# Design review: a nanobody against the protease Prp

A tyrosine on a beta strand, with a leucine and a glutamate nearby, marks this site on Prp, the ribosomal processing cysteine protease of an Oscillospiraceae bacterium. All structures and binding effects here are computed, and only experiments could confirm them.

Target sequence: MTKVVFFADSDSRICGFEISGHSTEAEKDAEGKIVCSAVSSAAYMTANTVSDIIGDEINSEVLDGYMRIIVKHPSEASQKVLEGFKLHISELSKQYQTRITTLTEV

Starting nanobody: EVQLVESGGGLVQPGGSLTLSCAASGFTFSDYVMAWYRQAPGKKRELVAYISSRGTIDYMKSVKGRFTISRDNAKNSVYLQMNSLRAEDTAVYYCAASGGSPIKPYWGQGTLVTVSS

Predicted starting complex, target first:
């Protein structure tokens, strides 16, 4: 079960995310490996776009099966990229309903 | 400059306990996720447990309820309390750290745990 947590500020704007719960379980089953790879790939693209293309400052913690990204002062561009990532996870969750759990924290 | 030094490994009987420690230096410890990995002979290295900078914890299924990860940011240290040890827990245990702008975790040299049946 892949868990994706989105962090929101007081205006309900996304400022970061955390992904966990997929490293060991993904190795046991082909669908789980696909889901884990899809989520991880999208998360890396999001983080790299925010930090290296847009240039916003991030805090990151990255291990096998774990990622936490906080954008310190998200620009409008970073907010749009983070919203795109949330949409992407929402669509994956519809396709793999038993594999992905999402929630939003303020 | 980054150093992770594991200690506390050794030989123990099944059902016994050990505490592993990892002392860290060369980075801002409180901003890093810390983890324990293990590698048994002939097997690939596997994540045992992690504890994030904000205290989020997870364990591999086979150790959940038996192992406890903790951190002490004042001492720049992470710990793995291993209880109810089994022969299948025999492995080299590695401390790992990730944070800042990293692509891969930093690794310690490992400490051997042997559970003799």
């Amino acid at each position: 079960m892949t868990k994706v947590v989105f962090f929101a500020d007081s205006d309900s704007r996304i400022c970061g995310f955390e992904i966990s719960g997929h490293s060991t379980e993904a190795e046991k089953d082909a669908e789980g490996k696909i889901v884990c790879s899809a989520v991880s790939s999208a998360a890396y693209m999001t983080a790299n776009t925010v930090s290296d293309i847009i240039g916003d400052e991030i805090n990151s913690e990255v291990l096998d099966g774990y990622m936490r990204i906080i954008v310190k002062h998200p620009s409008e561009a970073s907010q749009k990229v983070l919203e795109g990532f949330k949409l992407h996870i929402s669509e994956l969750s519809k396709q793999y309903q038993t594999r992905i759990t999402t929630l939003t924290e303020v | 400059e980054v150093q992770l030094v594991e200690s506390g490994g050794g030989l123990v009987q099944p059902g016994g306990s050990l505490t592993l420690s990892c002392a860290a230096s060369g980075f801002t410890f409180s901003d890093y996720v810390m983890a324990w990995y293990r590698q048994a002979p002939g097997k690939k290295r596997e994540l045992v447990a992690y504890i994030s900078s904000r205290g989020t914890i997870d364990y591999m299924k086979s150790v959940k309820g038996r192992f406890t990860i903790s951190r002490d940011n004042a001492k720049n240290s992470v710990y793995l309390q291993m209880n109810s040890l089994r022969a299948e827990d025999t492995a080299v245990y590695y401390c790992a750290a990730s944070g800042g702008s990293p692509i891969k975790p930093y690794w310690g040299q490992g400490t051997l745990v042997t559970v003799s049946s």

Numbering is sequential along each chain, with no antibody scheme. At the start, the binder's CDR1 and CDR2 loops meet target Glu61, Leu63 and Tyr66, while CDR3 hydrogen-bonds to target Ser60 and Val62.

## CDR3 beside the target helix

The first candidate changes binder Ile103 to Leu, which in the model seems to help binding greatly. The isoleucine has no consistent partner, whereas leucine reaches target Tyr44 and Ala47 on a helix and Val62 on a strand. Moving the branch farther from the backbone probably lets it fit between them. Binder Arg54 also gains a salt bridge to target Glu105, and the backbone of binder Pro102 a hydrogen bond to target Ser60. Leu103 is carried forward.

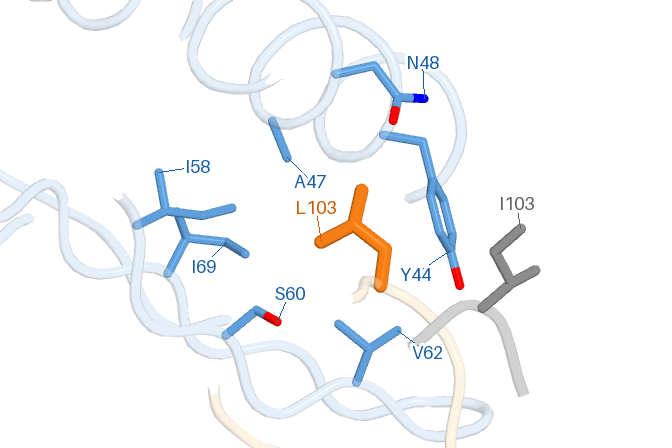
Binder Ile103 (gray) to Leu (orange), with target residues including Tyr44, Ala47 and Val62 in blue. Each close-up shows one of several predicted models, with close polar atoms joined by dashes; some don't hold up in repeat predictions, and the text doesn't count them.

## The strands from target Ser60 to Tyr66

With binder Tyr50 to Leu, predicted binding goes down. The CDR2 tyrosine spans target Leu63 and Tyr66, but leucine reaches only Tyr66, and a hydrogen bond from binder Tyr37 to target Asp64 disappears. The broad ring appears to cover this surface better, and Tyr50 stays.

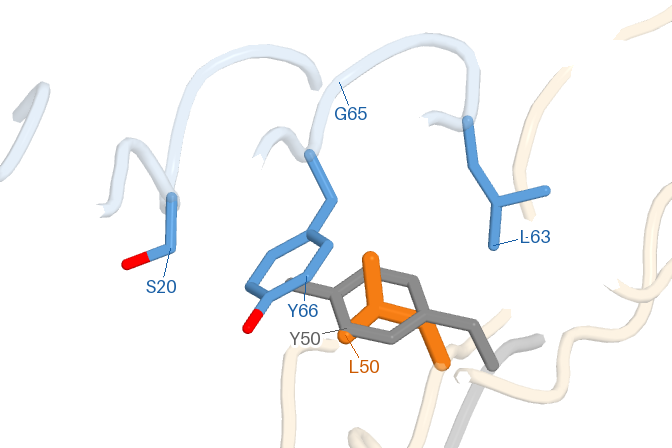
Binder Tyr50 to Leu, with target Leu63, Gly65 and Tyr66.

The candidate with binder Ser52 to Val is predicted to perform far worse than the best design so far. This CDR2 serine rests against target Tyr66, and with valine the nanobody cannot be placed reliably. A branched side chain may crowd the ring, so serine is retained.

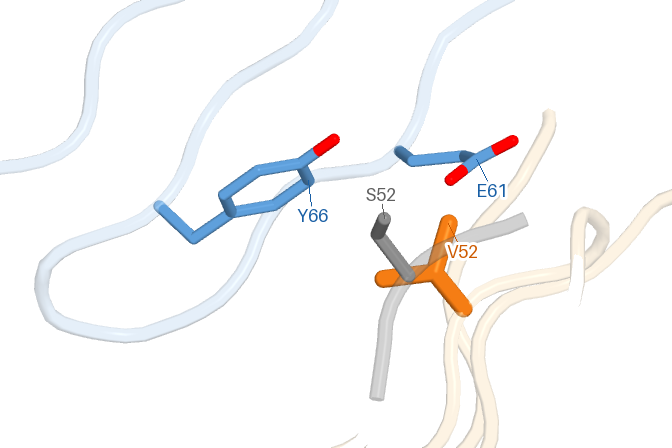
Binder Ser52 to Val, with target Glu61 and Tyr66.

When binder Gly100 changes to Ala, the interface is expected to become much weaker. The glycine's backbone hydrogen-bonds to target Asn59 and Ser60, and the mutant yields no dependable complex. Even a methyl group may disturb this close approach of CDR3. The mutation is dropped.

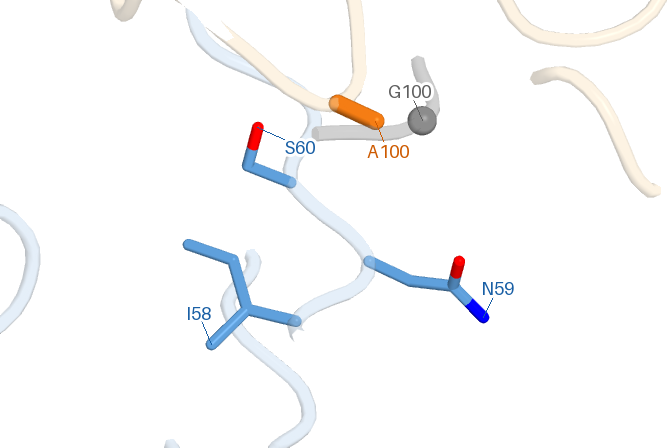
Binder Gly100 to Ala, with target Ile58, Asn59 and Ser60.

According to the model, binder Ser98 to Arg likely diminishes binding sharply. The CDR3 serine lies against target Glu61 and Val62 and hydrogen-bonds to the Val62 backbone. Arginine leaves the binding mode uncertain, perhaps because it is too long to make that bond, and is set aside.

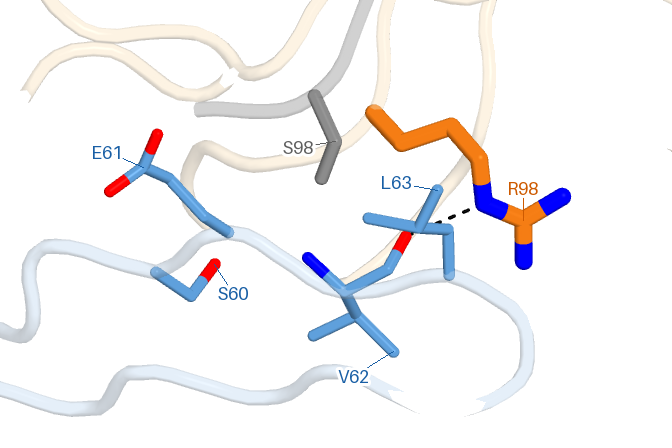
Binder Ser98 to Arg, with target Ser60 through Leu63.

Binder Val33 to Lys seems to hurt predicted binding badly. This CDR1 valine touches target Glu61, Leu63 and Tyr66, and its backbone hydrogen-bonds to Glu61. No convincing complex emerges with lysine, whose charge may cost more to bury than the glutamate can repay. Val33 remains.

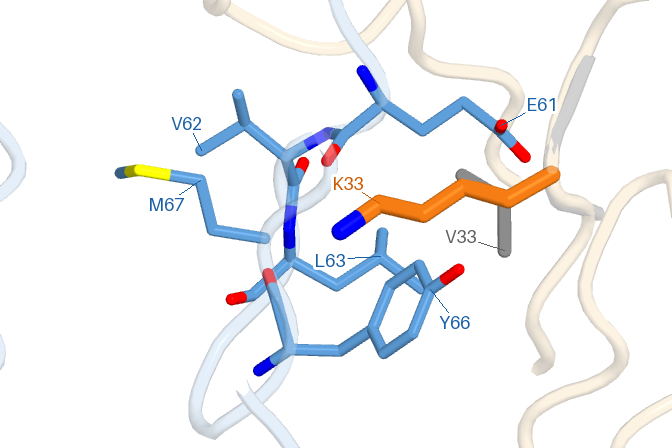
Binder Val33 to Lys, laid onto the earlier design's pose, with target Glu61, Leu63 and Tyr66.

With binder Ala35 to Met, computed binding falls steeply. The CDR1 alanine's methyl group meets target Leu63, and the methionine candidate has no trustworthy placement. There is probably little spare room here, and alanine is kept.

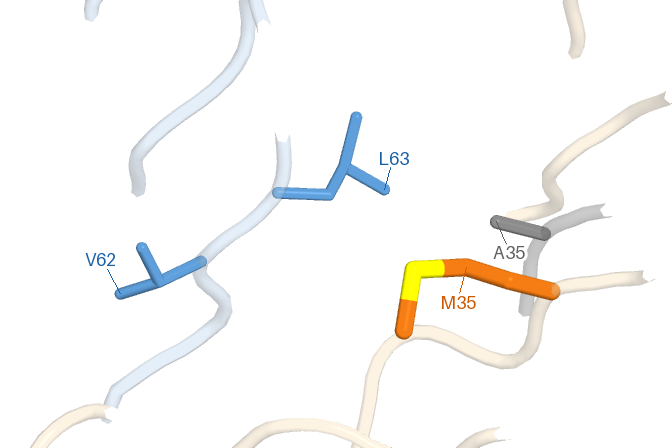
Binder Ala35 to Met, with target Val62 and Leu63.

## CDR2 and CDR1 near target Tyr66 and Glu61

The candidate with binder Thr56 to Ile is predicted to perform better than the best design so far. Threonine makes no lasting contact, while isoleucine lies against target Tyr66, plausibly giving the ring a better nonpolar partner. Nearby in CDR2, binder Arg54 gains contact with target Phe7 and Glu18, although binder Leu103 loses target Ala47. Ile56 is carried forward with Leu103.

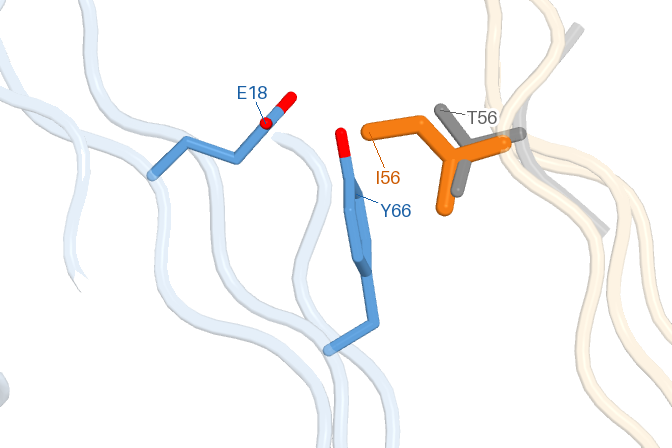
Binder Thr56 to Ile, with target Glu18 and Tyr66.

When binder Tyr50 changes to Thr, the modelled interface becomes much weaker. Threonine is presumably too short to span target Leu63 and Tyr66 as the ring does, and no reliable arrangement is found. Together with the leucine result, this suggests a need for a large aromatic surface. Tyr50 again stays.

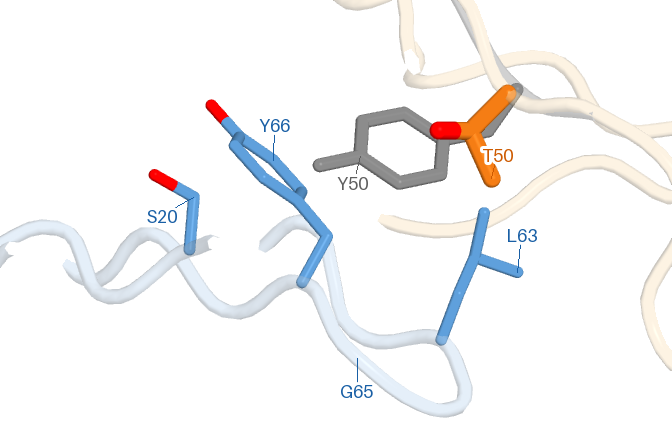
Binder Tyr50 to Thr, laid onto the earlier design's pose, with target Leu63, Gly65 and Tyr66.

The model indicates that binder Tyr32 to Ile likely diminishes binding. Both side chains only graze target Glu61, so direct contacts do not explain the result. Neighbouring binder Val33 loses its contact with target Tyr66, hinting that Tyr32 helps shape CDR1. The mutation is not kept.

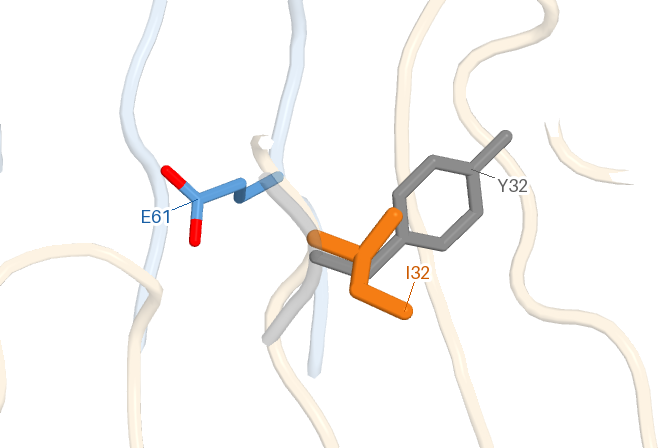
Binder Tyr32 to Ile, with target Glu61.

## CDR3 along the strand and helix

Binder Ser101 to Tyr seems to hurt predicted binding severely. Serine only brushes target Ile58 and Ser60, whereas tyrosine reaches target Ser51 and hydrogen-bonds to Asp52. However, the backbone of binder Pro102 loses its bond to target Ser60, so the new contacts may come at the cost of the loop's seating. Serine is retained.

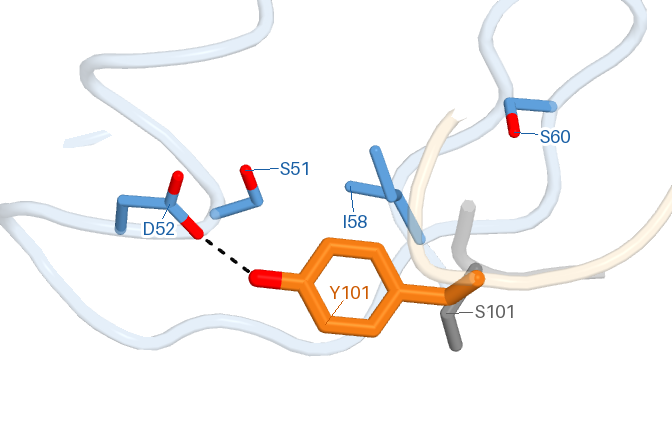
Binder Ser101 to Tyr, with target Ser51, Asp52, Ile58 and Ser60.

With binder Leu103 to Tyr, predicted binding stays about level. Leucine now contacts just target Val62, and tyrosine adds target Tyr44, Ser60 and a hydrogen bond to Asn48. Among other shifts, binder Tyr50 gains target Gly65, but both it and binder Ala35 lose target Leu63. Gains and losses may cancel, and Leu103 remains.

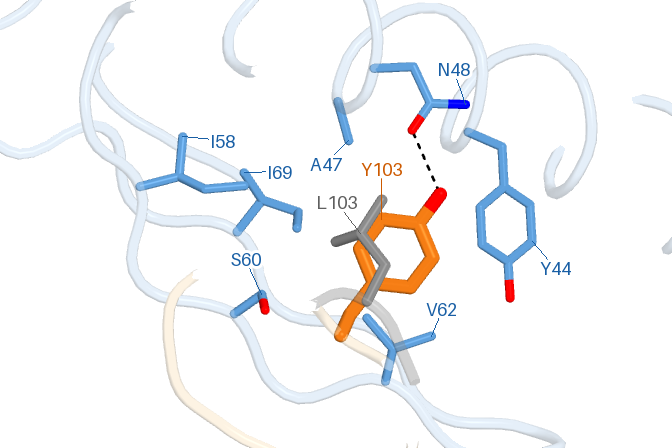
Binder Leu103 to Tyr, with target Tyr44, Asn48, Ser60 and Val62.

The candidate with binder Ser98 to Lys is computed to perform far worse than the best design so far. It removes the hydroxyl that bonds to the backbone of target Val62 and, like the arginine candidate, has no well-defined complex. Long, positive side chains appear unsuitable despite nearby target Glu61. Ser98 stays.

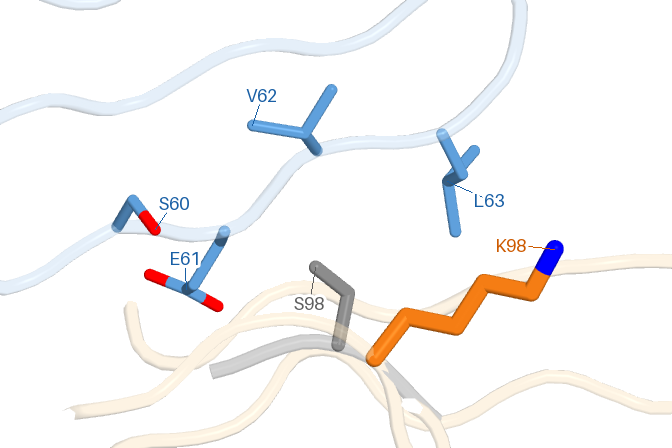
Binder Ser98 to Lys, with target Ser60 through Leu63.

When binder Ser52 changes to Met, a much weaker interface is predicted. Serine sits against target Tyr66, while methionine leaves the nanobody's position unresolved. Since flexible methionine and branched valine both fare poorly, limited space or the lost hydroxyl may be responsible. The mutation is dropped.

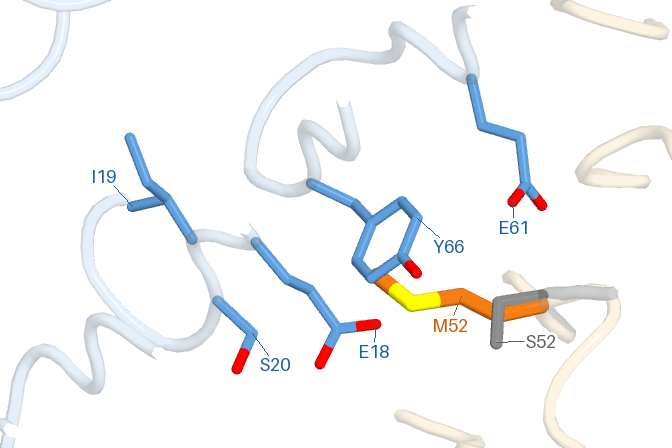
Binder Ser52 to Met, laid onto the earlier design's pose, with target Glu18, Ser20 and Tyr66.

By the model's account, binder Pro105 to Ile likely has little effect on binding. Either residue offers a nonpolar surface to target Leu63. Binder Leu103 picks up target Tyr44 and Ser60, but binder Tyr37 loses its hydrogen bond to the backbone of target Asp64. The trade looks even, and proline is kept.

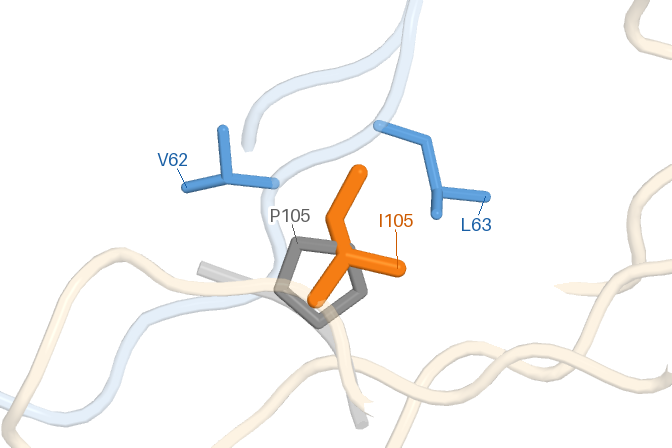
Binder Pro105 to Ile, with target Val62 and Leu63.

Binder Gly99 to Ala seems to hurt modelled binding greatly. Glycine bonds backbone to backbone with target Ser60, whereas alanine only skims Ser60 and Glu61. Binder Pro102 also loses its bond to that serine, and binder Ala35 and Tyr50 leave target Leu63. The methyl group probably pushes CDR3 off the strand, and Gly99 is retained.

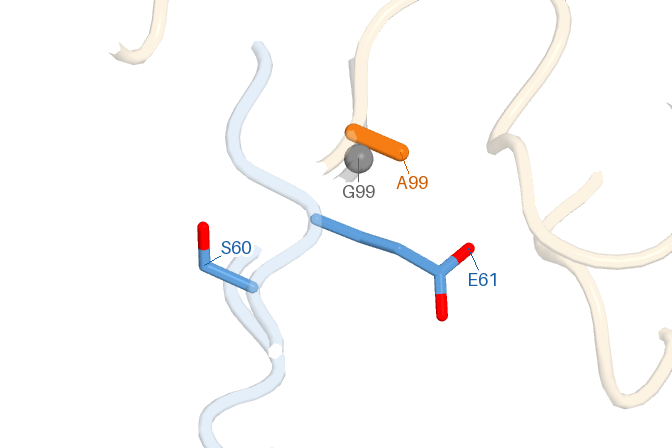
Binder Gly99 to Ala, with target Ser60 and Glu61.

## The whole interface

The best design overall combines Ile103 to Leu with Thr56 to Ile. It is predicted to bind far better than the start, with moderate confidence in the modelled interface.

Final nanobody: EVQLVESGGGLVQPGGSLTLSCAASGFTFSDYVMAWYRQAPGKKRELVAYISSRGIIDYMKSVKGRFTISRDNAKNSVYLQMNSLRAEDTAVYYCAASGGSPLKPYWGQGTLVTVSS

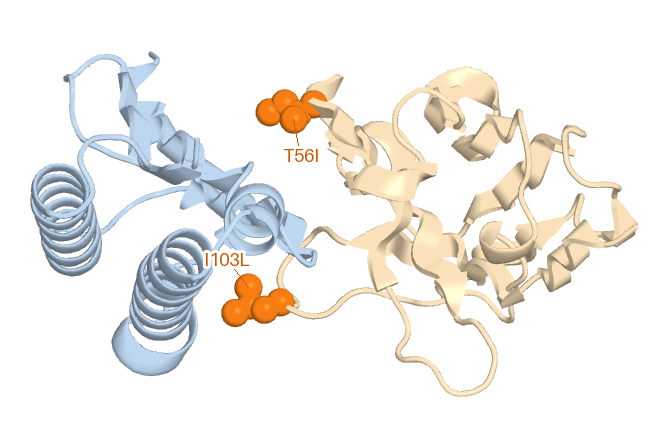
The final complex, with the target pale blue, the binder pale orange, and the changed side chains Leu103 and Ile56 as orange spheres.

The predictions favor a binder whose CDR3 backbone lies close along the target strand from Ser60 to Val62, with serine at binder position 98 and glycines at 99 and 100. At binder position 103, leucine suits the space near target Val62 much better than isoleucine, and tyrosine does about as well as leucine. Around target Leu63 and Tyr66, they favor an aromatic binder Tyr50, nonpolar Val33 and Ile56, small Ala35 and Ser52, and either proline or isoleucine at 105.

On the same computed evidence, the binder changes to avoid are added bulk at 35, 52 and 99 through 101, long positive side chains at 33 and 98, and smaller, nonaromatic replacements for Tyr32 and Tyr50. Both predicted gains come from fitting a nonpolar side chain at a position that previously had no consistent contact with the target.